An antibody Fv against the ribonuclease P protein component

The most distinctive residue of this site is a loop lysine, flanked by another lysine and an arginine. Beside this basic loop lies a largely hydrophobic surface of helix and strand. The target is the protein component of Flavobacteriales ribonuclease P, the enzyme that trims precursor tRNA.

Target sequence: MKQTLGKAEKLKSRKLIAELFSAGKSVKAYPLVAVYLPLAEAEKNTLMGVSVAKKRIKKAVDRNQVKRRLREAFRLQKAALLEEDGPELAVMIIYLKGEIAPYSEVEKSMKKLLVKLQEAKKAI

Starting design: VH: EVQLVQSGAEVKKPGSSVKVSCKASGYILLFPYSHWVRQAPGQGLEWIGEIDTDDDDTKYNQKFKDRATLTVDKSTSTAYMELSSLRSEDTAVYYCARVKYYYDDEYIDVWGQGTLVTVSS VL: DIQMTQSPSSVSASVGDRVTITCKASQSIDGDLAWYQQKPGKSPKLLIYKGNNLESGVPSRFSDSGSGTDFTLTISSLQPEDFATYFCQQTYEDPLTFGGGTKVEIK

The structures and binding effects described here are all computed, not measured. Binder residues carry H: or L: for the heavy or light chain, target residues have no prefix, and numbering is sequential along each chain. At the start, acidic binder residues surround K54, K55 and R56, CDR-H3 tyrosines cover I17, A18, F21 and I94, and CDR-H1 and CDR-H2 meet the region around K28 and Y30.

Design 1. The model says H:D104L greatly weakens the interface. In the starting design, this CDR-H3 aspartate hydrogen-bonds to S51 and the V52 backbone, rests against V52, pairs backbone to backbone with K54 and forms a salt bridge with K67. The variant has no reliable pose, plausibly because leucine cannot replace the polar side-chain bonds.

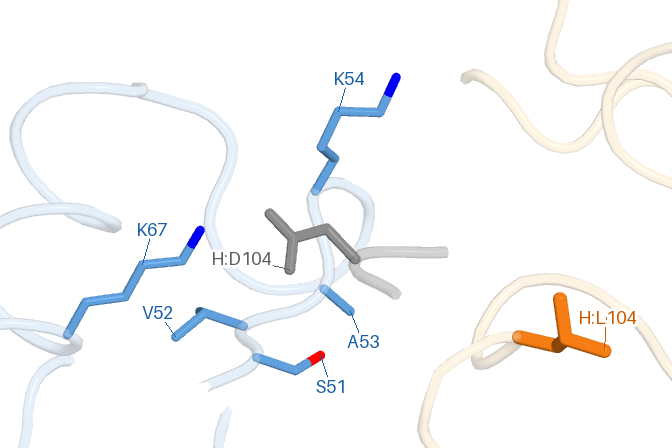
H:D104L laid onto the earlier pose near S51, V52, K54 and K67, with the old side chain gray, the new one orange and target residues blue. In every panel, a dashed line is a polar contact in that particular model; the text goes by what most predictions agree on, which may be fewer bonds.

Design 2. With H:D104F on the binder, predicted affinity falls far below that of the starting design. Phenylalanine puts a bulky nonpolar ring where the carboxylate meets S51 and K67. The complex cannot be placed with confidence, so a mismatch in size and polarity is only an inference.

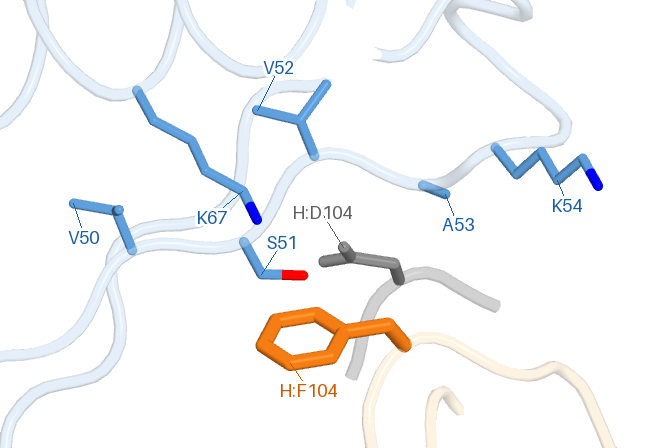
H:D104F with target S51, V52, K54 and K67.

Design 3. H:D104Y leaves computed affinity sharply diminished versus the starting design. Tyrosine offers a hydroxyl, but it is large and uncharged, and again no dependable pose emerges. A hydrogen-bonding group on a ring seems a poor substitute for the small acid. The starting design remains the best so far.

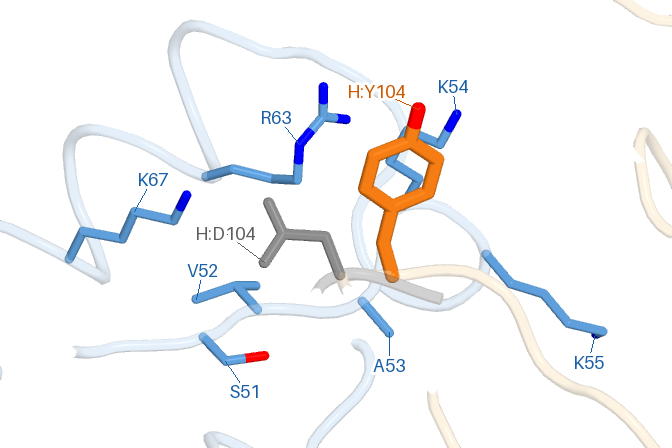
H:D104Y laid onto the earlier pose near S51, K54, R63 and K67.

Design 4. With H:L30A and L:D94N applied, binding is predicted to be enhanced. In CDR-H1, alanine gives up the leucine's packing against S26 and K28 but keeps the backbone hydrogen bond to K28. In CDR-L3, asparagine trades a salt bridge with K55 for a hydrogen bond. Elsewhere, L:L96 loses its packing against K55, and H:K59 no longer sits near the like charge of R56. That relief may help, but neither edit can be credited alone. Both are carried forward.

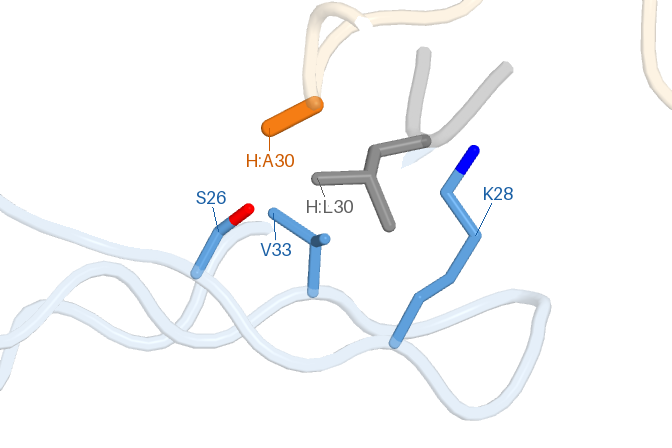
H:L30A with target S26, K28 and V33.

Design 5. For L:N94Y, modelled binding is much lower than for the best design so far. The edit removes the amide that hydrogen-bonds to K55, and the variant finds no convincing pose. Since aspartate and asparagine both engage this lysine, the ring may be too large for the space. L:N94 stays.

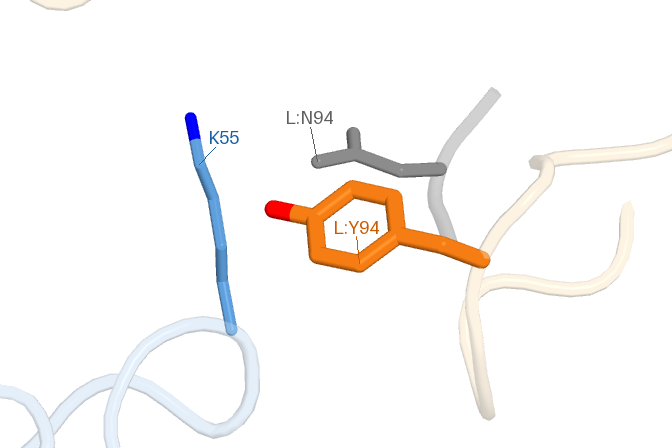
L:N94Y with target K55.

Design 6. According to the model, H:D52N strengthens the interface. This CDR-H2 aspartate hydrogen-bonds to Y30 at the start but only grazes it in the best design so far. Asparagine restores the bond, and H:D55 gains packing against the same ring. A neutral amide may sit more easily beside the acidic H:D54 and H:D55. The edit is kept.

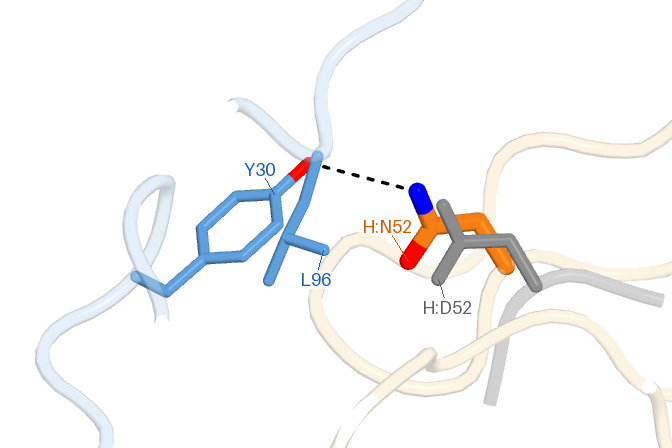
H:D52N with target Y30 and L96.

Design 7. In the variant with H:E50F and L:D32W, predicted affinity drops steeply relative to the best design so far. H:E50 in CDR-H2 forms salt bridges with K55 and R56, and L:D32 in CDR-L1 pairs with K54. With aromatics in their place, no trustworthy pose results. Lost charge pairing with the basic loop is a likely cause, though the effects of the edits cannot be separated. Both are dropped.

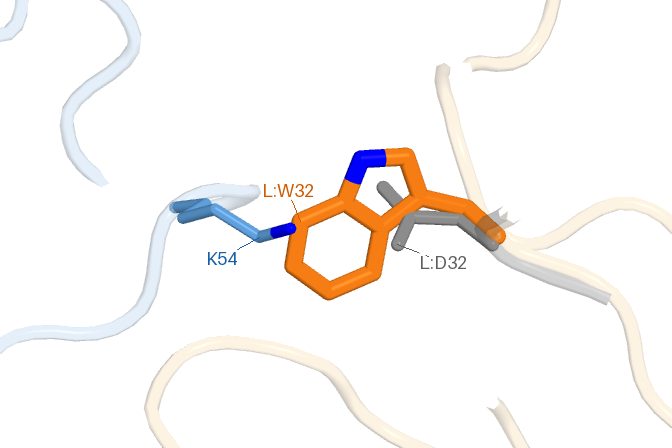
L:D32W laid onto the earlier pose beside target K54.

Design 8. L:L96V roughly retains the computed affinity of the best design so far. Leucine and valine alike only brush K55 from this CDR-L3 position, which may be why the shorter side chain matters little. H:E50 loses its salt bridge with K55 at no evident cost. Leucine stays.

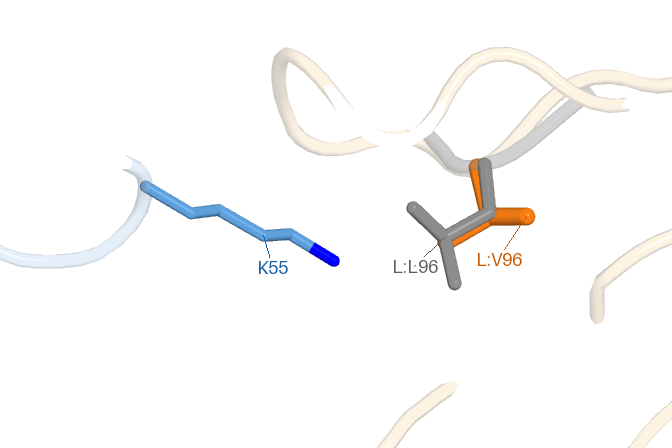
L:L96V with target K55.

Design 9. With H:Y33K applied, binding is expected to be greatly reduced. The CDR-H1 tyrosine lies against R56 and hydrogen-bonds to the backbone of target L96. Lysine removes the ring and would bring a positive charge close to the arginine. Either change could hurt, but the pose is too uncertain to say which does. The edit is discarded.

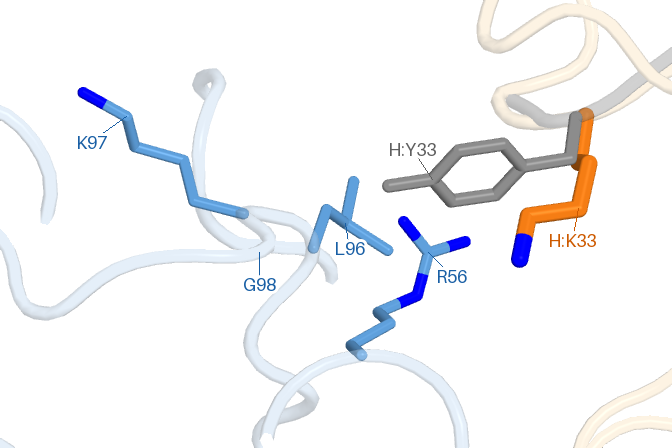
H:Y33K with target R56, L96, K97 and G98.

Design 10. For L:E93M, predicted binding is about steady. This CDR-L3 glutamate makes only glancing contact with K55 and K58 in the best design so far, and methionine just reaches K58. The position seems peripheral enough for its charge to matter little. The edit is not carried forward.

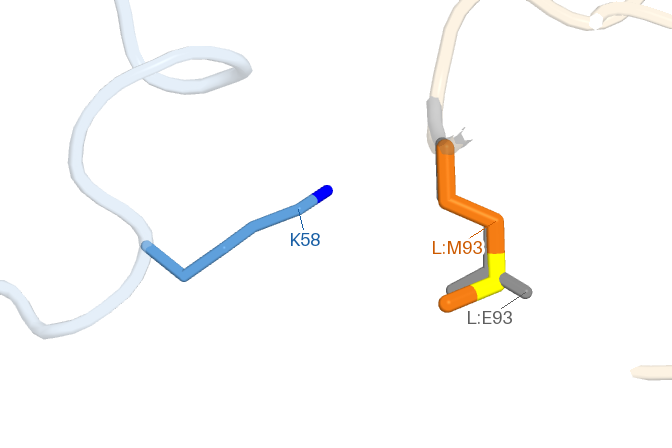
L:E93M with target K58.

Design 11. The model says H:Y103A leaves the interface about as strong as before. The CDR-H3 tyrosine packs against I17 and F21 and bonds to S51 through its backbone, whereas alanine merely skims F21. Its neighbour H:D104 loses packing against K54 but regains its contacts with S51, V52 and K67, which may offset the missing ring. The best design so far keeps the tyrosine.

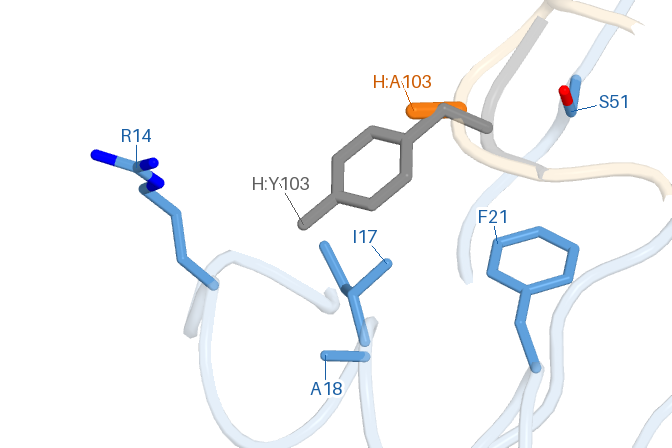
H:Y103A with target I17, F21 and S51.

Design 12. With H:Y33F on the binder, predicted affinity increases relative to the best design so far. The ring still lies against R56, while the hydrogen bond to the backbone of target L96 disappears. H:A30 gains packing against V33 and H:N52 against Y30, although H:D105 loses its salt bridge with K54 and H:E106 its packing against K55. Together with H:Y33K, this suggests that the ring is the useful part and the hydroxyl is dispensable. The edit is kept.

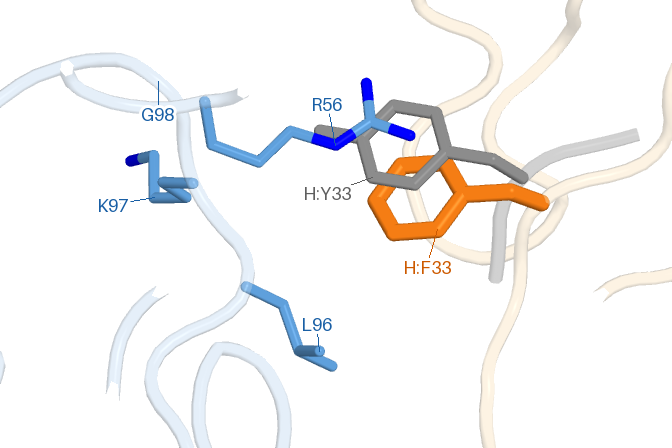
H:Y33F with target R56, L96, K97 and G98.

Design 13. H:D104E with L:L96G leaves computed affinity diminished versus the best design so far. There, H:D104 holds only its backbone bond to K54. Glutamate keeps this and adds a backbone bond to S51, packing against V52 and a salt bridge with K67, while H:Y103 reaches M92. However, glycine has no lasting target contact, H:E50 loses its salt bridge with K55, and H:A30 loses packing against K28 and V33. Glycine may loosen CDR-L3, or the longer acid may shift the fit. Neither edit is isolated, and both are dropped.

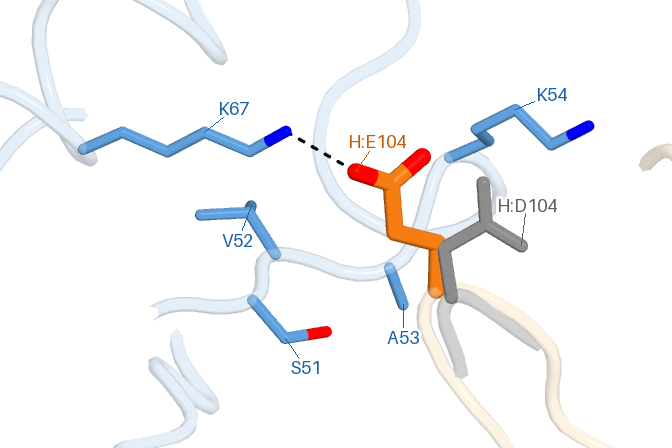
H:D104E with target S51, V52, K54 and K67.

Design 14. With H:Y102I applied, binding is predicted to be reduced. This CDR-H3 tyrosine covers the helical A18 and F21, whereas isoleucine scarcely meets F21. Packing by H:A30 and H:N52 is also lost, though H:D105 recovers its salt bridge with K54. A shorter, branched side chain probably cannot span the helix surface as the ring does. Tyrosine stays.

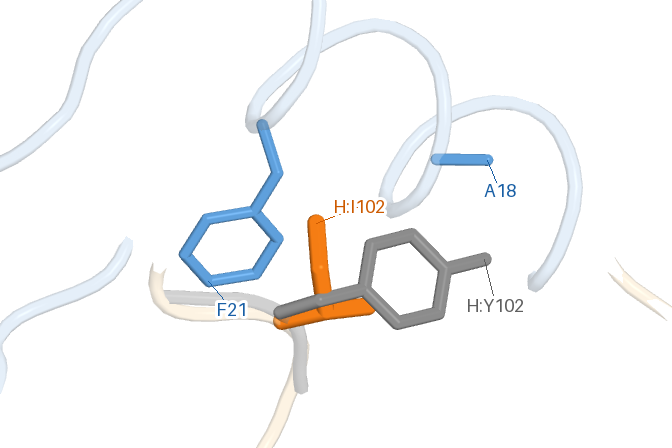
H:Y102I with target A18 and F21.

Design 15. For H:A30L with H:N52D, modelled binding is far lower than for the best design so far. There, alanine fits against K28 and V33, and asparagine both bonds to and rests on Y30. Restoring the starting residues yields no credible pose. The starting design does adopt one with these same residues, so the contacts do not explain the size of the drop. Neither reversion is kept.

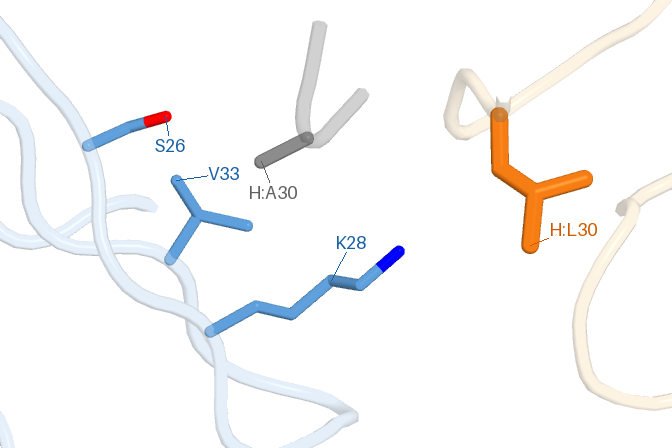
H:A30L laid onto the earlier pose near S26, K28 and V33.

The best design overall is design 12, which carries H:L30A, H:Y33F, H:D52N and L:D94N. It is predicted to bind far better than the start, and its interface is modelled with confidence.

Final design: VH: EVQLVQSGAEVKKPGSSVKVSCKASGYILAFPFSHWVRQAPGQGLEWIGEINTDDDDTKYNQKFKDRATLTVDKSTSTAYMELSSLRSEDTAVYYCARVKYYYDDEYIDVWGQGTLVTVSS VL: DIQMTQSPSSVSASVGDRVTITCKASQSIDGDLAWYQQKPGKSPKLLIYKGNNLESGVPSRFSDSGSGTDFTLTISSLQPEDFATYFCQQTYENPLTFGGGTKVEIK

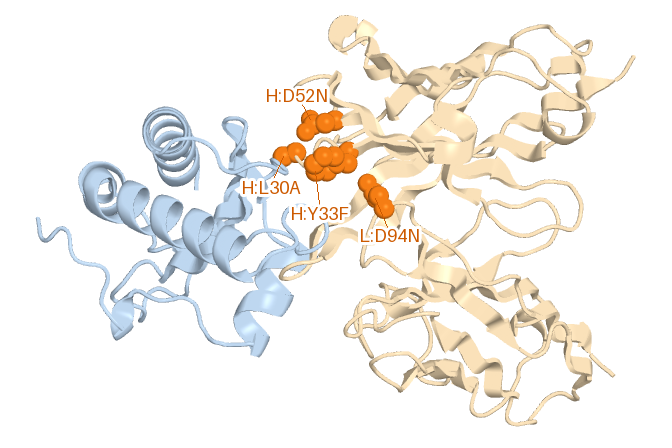
The whole final complex, with the target pale blue, the binder pale orange and the side chains that differ from the start as orange spheres.

The predictions favor a binder that meets the basic loop with acids and small polar groups. H:E50 and H:E106 pair with K55 and R56, L:D30 and L:D32 pair with K54, and L:N94 hydrogen-bonds to K55. Aspartate is favored at H:104, even though its side-chain contacts come and go between models. Glutamate there is tested only alongside another edit.

On the less polar surfaces, the predictions favor aromatic rings, with H:Y102 over A18 and F21, and H:F33 along the side chain of R56. H:F31 and H:Y101 between them cover target F21, V33, I94 and L96, though neither is tested by an edit. Near K28 and Y30, the preferred combination is a small residue at H:30 and a neutral amide at H:52. There appears to be latitude at H:103, L:93 and L:96, which accept alanine, methionine and valine respectively.

The changes to avoid, by these predictions, are leucine or an aromatic at H:104, tyrosine at L:94, lysine at H:33, isoleucine at H:102, and aromatics replacing H:E50 and L:D32 together.